A minibinder for a Nocardia DUF397 domain-containing protein

An acidic surface interspersed with hydrophobic side chains poses an awkward problem: a binder must cover the greasy parts without stripping carboxylates of water and leaving them unpartnered. This site on a DUF397 domain-containing protein from Nocardia was such a surface.

The target sequence: MRSKWFKSSFSGSEHTCVEVRFAGDLVLVRDSKYLRDASNDPAAQPVIEVAAELWQVFLDLATGVEQGVFDGVPSVEVKGDGRVVLRAEDGTVLAYTSGEWDAFIAGIRSAEFCLVA

The starting 94-residue minibinder: QKVDREEFLRKMSEVMKKFEAAKAAGAGAAAIRELMKELRKVYENAARKLRAYERSLRGRGTRRERRAARKQLKHARIGERYQYQKNLRKLRSQ

Co-folded model of the target and the binder:
């Protein structure tokens, strides 16, 4: 059975968060708030795909354990106002508030997003 | 034939467990150097398997299938090198 979309336990009951799905050779990342805007087309929801082999690199970039650019790994940009922007190699962009991102980081540090077969 | 990410990570973890035990026992520089050699062997063996897998793709499957497998190989090389360098940095910090 394929895994379902999930979020950090530190997100609580928040309506908006970083959502992650383990899909075999890929890890998928999306923004739960995309569909809150009724004008957004569900079929066009942006999803960043990260190869399973590269997932730990992304997690390390997200937490600041690692810095730099890695082919196939989304960039993580923290804006001056605390917002965070993820940019995939294919141009897909996801943006998060500081609160959404802090919950994601807390989840990473609690080993909630480890890719274990 | 597939890239065996789990085997690679398991073998890396085995070396890192030895490192933690050696560190707890107060092991000196010579013991750490031997663990660095062991870590390198795990990485080099995995890289050799990826090259063998890449060679096995020649003339097999559809063009789309070969392209997908080569993309997986590219990502696997990046991931294996990253994990090796990350573990090596931990050993060197002793």
């Amino acid at each position: 059975m394929r895994s379902k979309w999930f979020k950090s336990s530190f997100s609580g009951s928040e309506h908006t968060c970083v959502e992650v799905r383990f899909a075999g050779d890929l890890v998928l990342v999306r923004d739960s708030k995309y569909l809150r805007d009724a004008s957004n087309d569900p079929a066009a929801q942006p999803v960043i795909e990260v190869a399973a082999e590269l997932w730990q690199v992304f997690l390390d970039l997200a937490t600041g354990v690692e810095q730099g650019v890695f082919d196939g790994v989304p960039s993580v940009e923290v804006k001056g106002d605390g917002r965070v922007v993820l940019r995939a190699e294919d141009g897909t962009v996801l943006a998060y508030t500081s609160g959404e991102w802090d919950a994601f980081i807390a989840g990473i540090r609690s080993a909630e997003f480890c890719l274990v077969a | 034939q597939k890239v065996d990410r789990e085997e690679f990570l398991r073998k890396m973890s085995e070396v890192m467990k030895k490192f933690e035990a050696a560190k707890a026992a107060g092991a000196g520089a010579a013991a750490i150097r031997e663990l660095m050699k062991e870590l390198r062997k795990v990485y080099e063996n995995a890289a050799r398997k990826l090259r063998a897998y890449e060679r096995s793709l020649r003339g097999r499957g559809t063009r789309r299938e070969r392209r997908a497998a080569r993309k997986q190989l590219k990502h696997a090389r990046i991931g294996e090198r990253y994990q090796y360098q990350k573990n090596l940095r931990k050993l060197r910090s002793q």

Every structure and every shift in binding came from computation, not measurement.

In the starting design, the first baseline, helix 3 laid H75, I78 and Y82 across a target patch including L54, V57 and F70, while K86 and R89 paired with target acids. Helix 1 contributed R5 and E6. Below, mutated residues are always the binder's, and their contact partners the target's.

The first mutant combined H75A and R89N. H75 had rested against A51 and L54, and R89 had formed a salt bridge with E66. With these mutations, predicted affinity fell sharply. No reliable pose emerged, perhaps because packing and charge pairing were removed together.

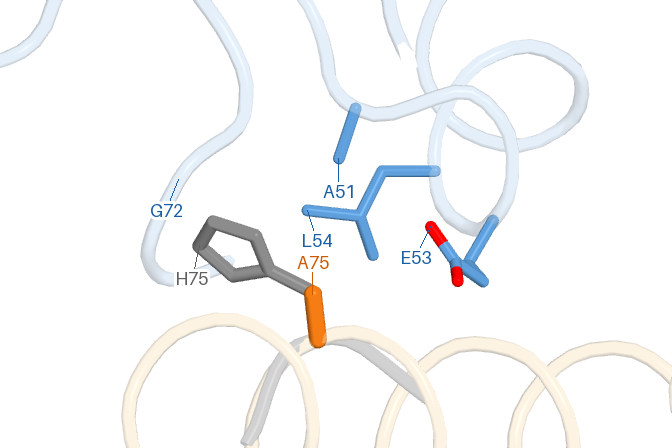
H75A overlaid on the baseline pose near target A51 and L54, with the old side chain gray, the new orange and target residues blue. These views use one predicted model apiece and draw its polar contacts as dashes; the description keeps to bonds found in a majority of the models.

K74H and G79M changed a lysine that grazed D71 and a glycine that grazed E53 and L54. Modelled with the target, this mutant seemed a weaker binder. H74 hydrogen-bonded to D71 and M79 met E53, while binder R5 left A52. These contacts did not readily explain the decline.

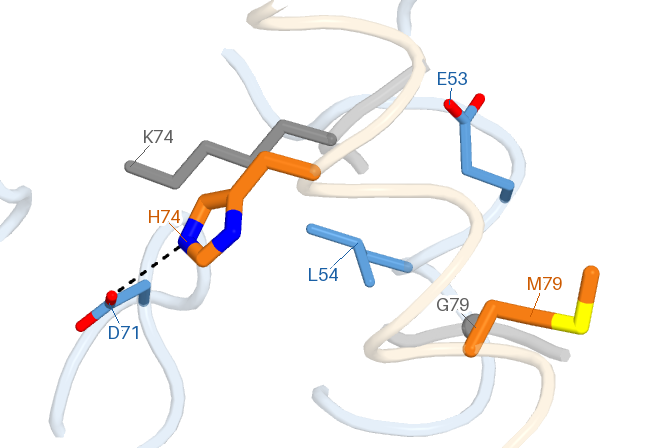
G79M and K74H beside target E53, L54 and D71.

Next came R5K and Y82P. R5 had lain against A52 and E53; Y82 had covered V57, D60, E66 and F70, hydrogen-bonding to D60. The mutant was predicted to bind far worse. It could not be placed with confidence, and proline plausibly disturbed helix 3 besides removing the ring.

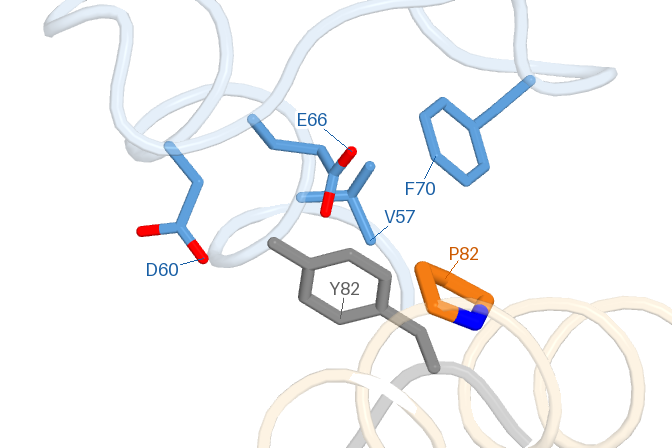
Y82P overlaid on the baseline pose near target V57, D60, E66 and F70.

R5Q and Q72N altered that same arginine and a glutamine that brushed D25 and E53. The pair was computed to be looser than the baseline. Both new residues only skimmed E53, and binder I78 lost D71, although H75 gained target G72. Thinner packing at position 5 may have contributed.

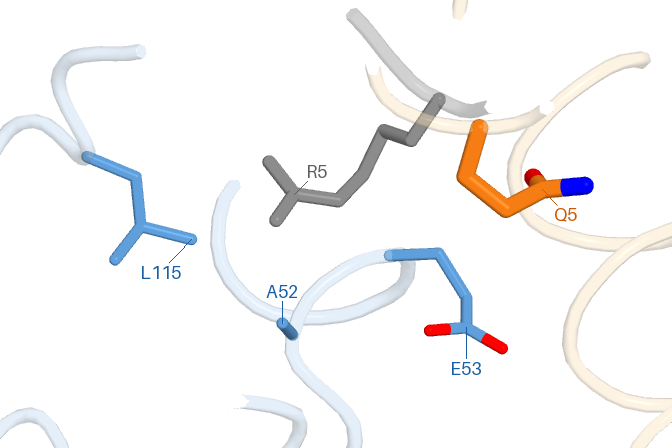
R5Q beside target A52, E53 and L115.

I78Y and Y82W enlarged the isoleucine lying on L54 and D71 and the tyrosine bonded to D60. Once both were in, modelled binding became much weaker. No dependable pose remained, possibly because the larger rings did not fit.

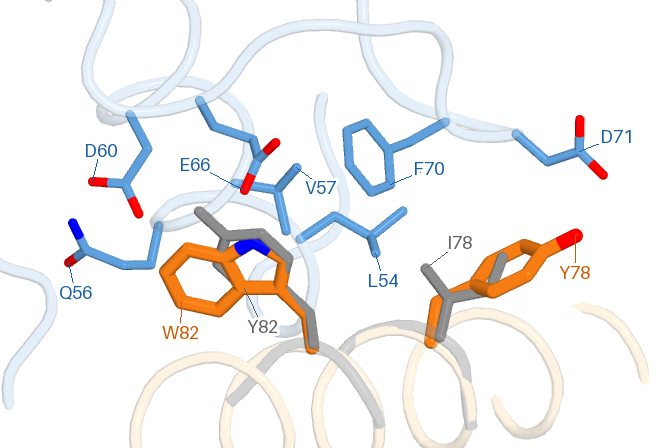
Y82W and I78Y overlaid on the baseline pose near target L54, V57, D60 and F70.

R5H and Y82F replaced the arginine over A52 and E53 and removed the hydroxyl directed at D60. Expected affinity dropped steeply. The complex was uncertain even with the ring retained, suggesting that the hydroxyl mattered, though R5H could also have been responsible.

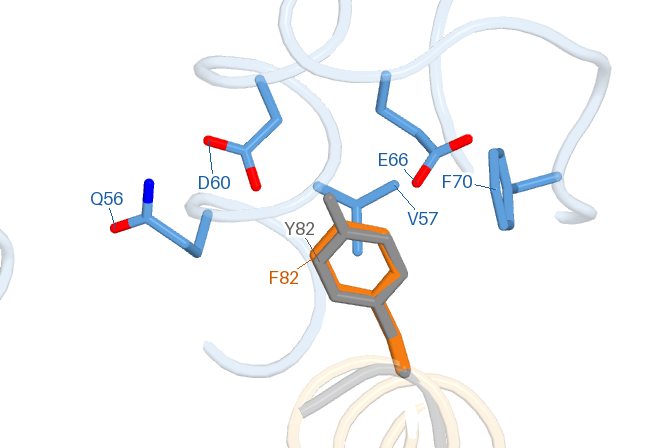
Y82F overlaid on the baseline pose near target V57, D60 and E66.

E6Q and H75N changed residues touching A117 and the A51/L54 patch, respectively. In the model, this mutant seemed about as good a binder as the baseline. N75 kept both partners, while Q6 merely brushed V116. Asparagine could apparently do the histidine's job.

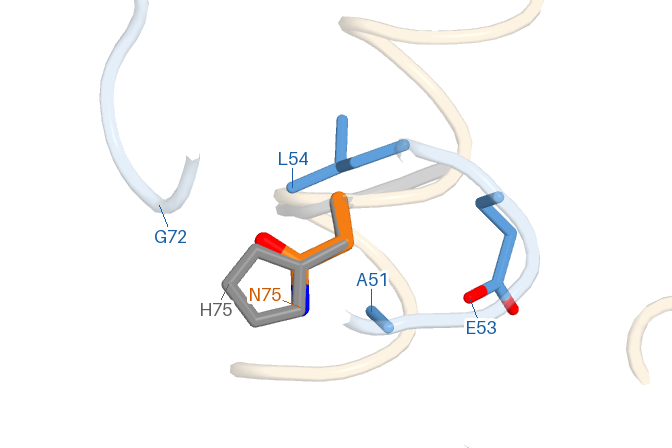
H75N beside target A51 and L54.

V3W, in a loop, and A76I added bulk at positions that scarcely reached E53. This mutant bound far worse, by prediction. W3 found no lasting partner; binder I76 and F8 pressed on E53, and R5 traded its packing for contact with D25 and a salt bridge to E53. Crowding that carboxylate may have been costly.

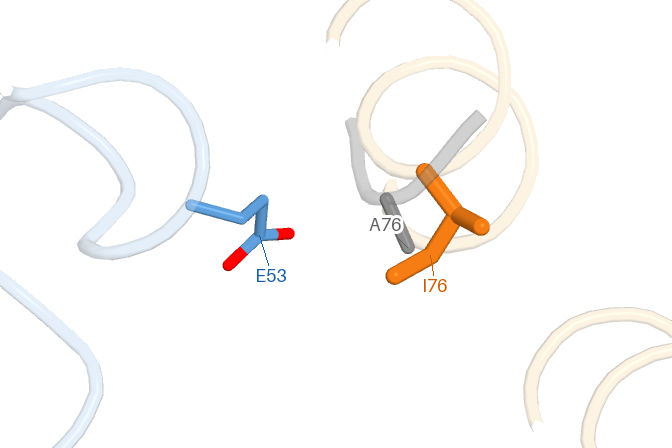
A76I beside target E53.

Y82P and K86R changed the tyrosine hydrogen-bonded to D60 and the lysine salt-bridged to it. The computed binding was far looser than the baseline's. No trustworthy pose was found, again consistent with proline disrupting the helix, so little could be learned about arginine.

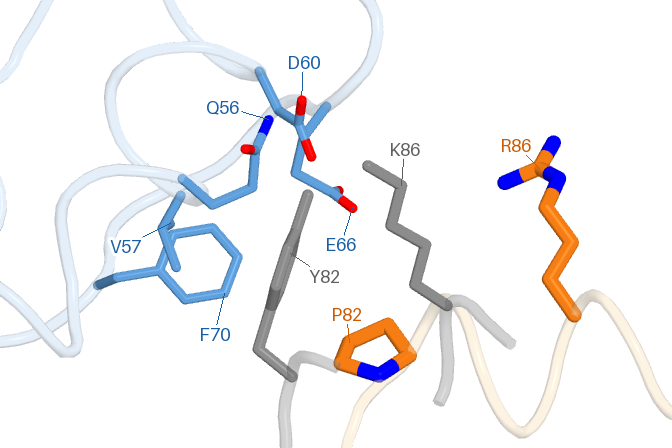
Y82P and K86R overlaid on the baseline pose near target Q56, V57 and D60.

E6Q returned with Q72M, at positions that touched A117 and skirted D25 and E53, respectively. With both installed, the binder was predicted to hold much as before. Q6 kept A117 and M72 hardly reached E53, suggesting that both were peripheral here.

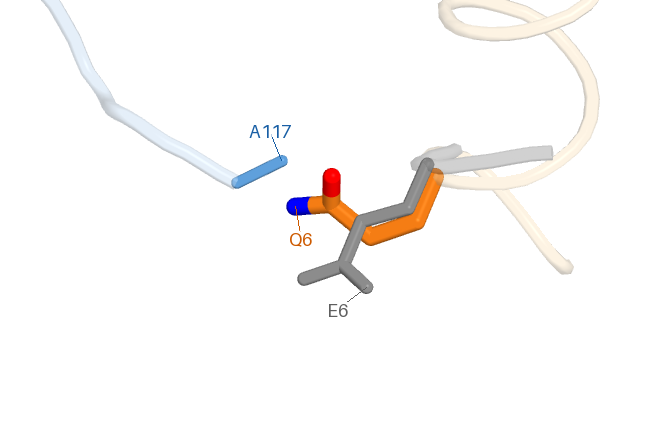
E6Q beside target A117.

Q72R and Y82M replaced the glutamine near E53 and the ring covering V57 and F70. Predicted affinity decreased greatly. The binder had no convincing placement; methionine, lacking both ring and hydroxyl, was plausibly a poor substitute, though it was not tested alone.

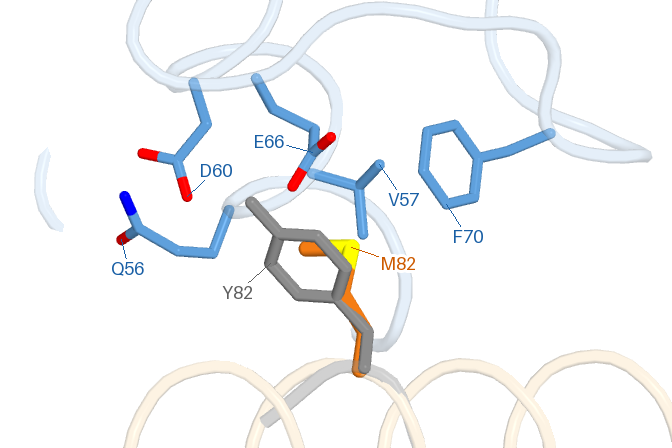
Y82M overlaid on the baseline pose near target V57, D60 and F70.

H75R and G79W exchanged the histidine on A51 and L54 and the glycine beside E53 and L54. The modelled mutant seemed a much weaker binder. Its pose was unresolved, perhaps because large side chains a turn apart held the helix off the target.

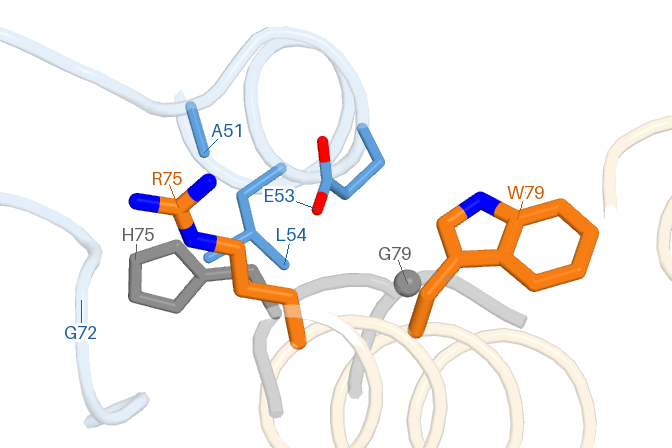
H75R and G79W beside target A51, E53 and L54.

L9V and K86R changed a leucine without a steady partner and the lysine paired with D60. The mutant was predicted to bind better and became the baseline. R86 kept the salt bridge and reached Q56; binder Y82 added a hydrogen bond to E66, and H75 met target E53 and G72. Arginine's broader head offered a plausible explanation, but V9, still without steady contact, might have helped indirectly.

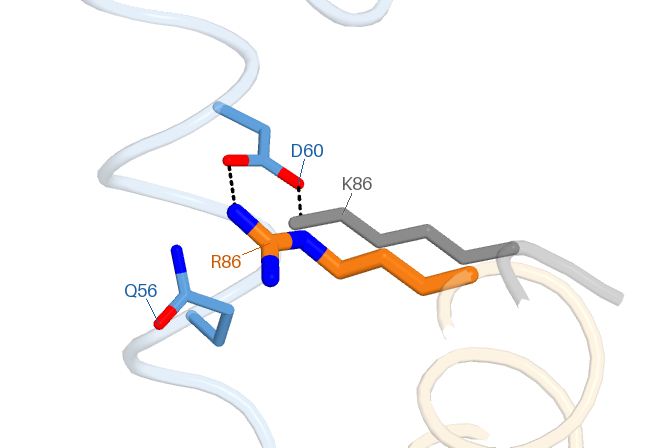
K86R beside target Q56 and D60.

On that background, H75R accompanied the reversion R86K. H75 had contacted A51, E53, L54 and G72, and R86 had engaged Q56 and D60. This combination was computed to be far looser. R75 retained only L54 and K86 lost Q56, so reduced packing at both sites probably contributed.

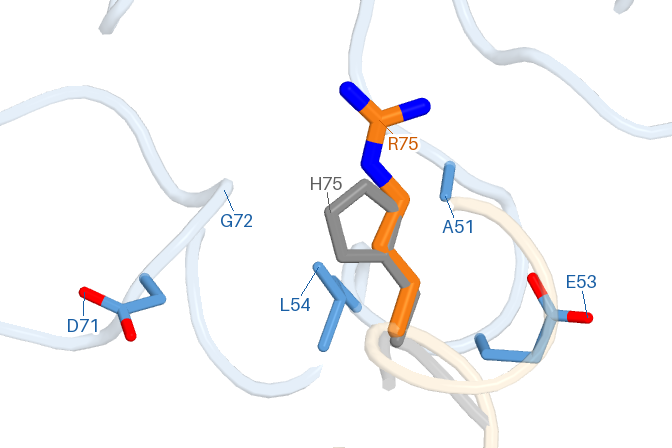
H75R beside target A51, E53, L54 and G72.

Q72E and A76M altered residues at the fringe of E53. Once they were introduced, predicted binding loosened. E72 made no steady contact and M76 leaned on E53. Binder R5 gained D25 and a salt bridge to E53, H75 exchanged E53 for D71, and R89 lost its bridge to E66. Repulsion or crowding near E53 may have been responsible.

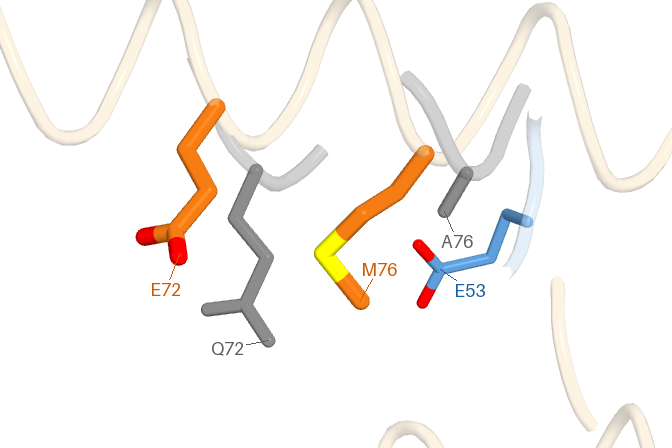
A76M and Q72E beside target E53.

E6I and Y82I replaced a glutamate now only grazing A117 and the tyrosine bonded to D60 and E66. Expected affinity fell heavily. No credible pose survived, as with every earlier replacement of Y82, suggesting a need for both ring and hydroxyl.

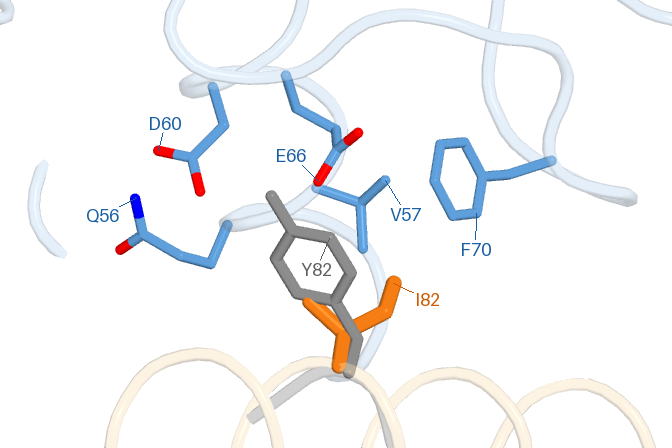
Y82I overlaid on the baseline pose near target D60, E66 and F70.

E6T and A76S changed residues in faint contact with A117 and E53, respectively. In the modelled complex, binding seemed essentially unchanged, and neither was kept. T6 had no stable partner, while S76 hydrogen-bonded to E53, perhaps merely replacing a bond to water.

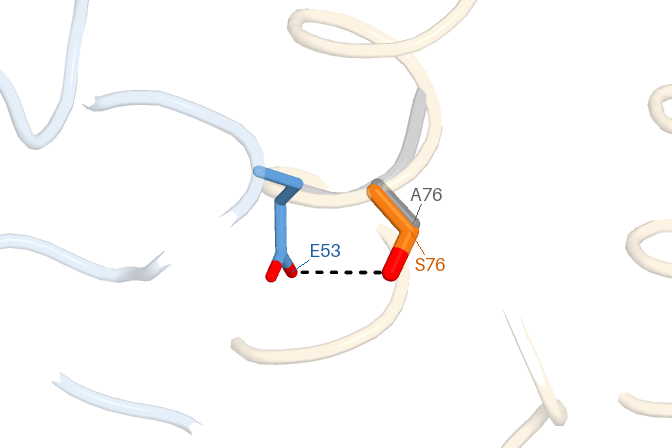
A76S beside target E53.

R5F and H75N replaced the arginine lying on E53 and the histidine touching A51, E53, L54 and G72. The mutant was predicted to bind better, and both were kept. F5 spread over A52, E53 and L115, while N75 held A51 and L54. Binder E6 and R10 gained V116 and Q72 hydrogen-bonded to E53, although K74 lost packing against D71 and R89 its bridge to E66. Since an earlier mutant containing H75N had been neutral, aromatic packing seemed the likelier cause, but R5F was never isolated.

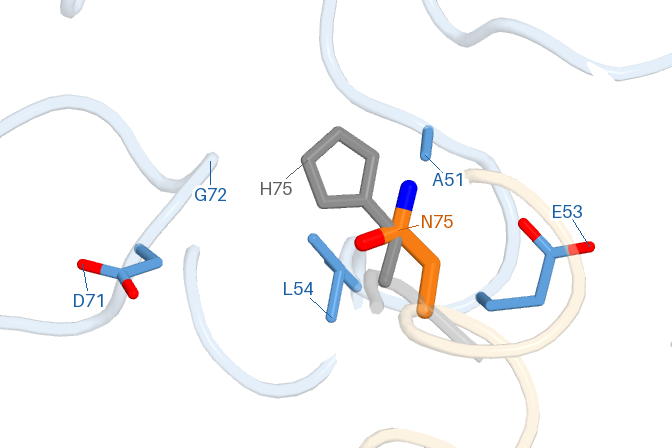
H75N beside target A51, E53, L54, D71 and G72.

That mutant was the best overall, carrying R5F, L9V, H75N and K86R, with a confidently modelled interface and far better predicted binding than the start.

Its sequence: QKVDFEEFVRKMSEVMKKFEAAKAAGAGAAAIRELMKELRKVYENAARKLRAYERSLRGRGTRRERRAARKQLKNARIGERYQYQRNLRKLRSQ

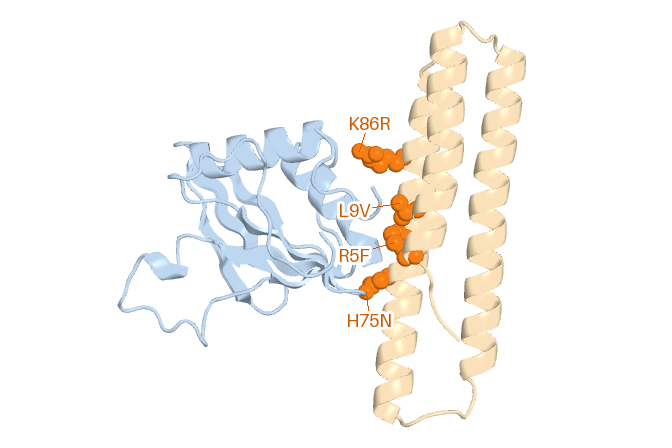
The final complex, target pale blue and binder pale orange, with side chains changed from the start as orange spheres.

Taken together, the predictions favored tyrosine at binder position 82, its ring over target V57 and F70 and its hydroxyl serving D60 and E66. Around it they favored arginine at 86 for D60 and Q56, lysine at 74 for a salt bridge to D71, isoleucine at 78 on L54, and a compact polar asparagine or histidine at 75 against A51 and L54. On helix 1, they favored phenylalanine at 5 across A52, E53 and L115, with valine at 9 meeting V116 in the final model; position 6 tolerated glutamine or threonine.

Because mutations came in pairs, individual preferences remained inferences. With that caution, the predictions argued against replacing Y82, putting arginine at 75, or adding bulk at 76, 78 and 79, where helix 3 ran close to target E53 and L54.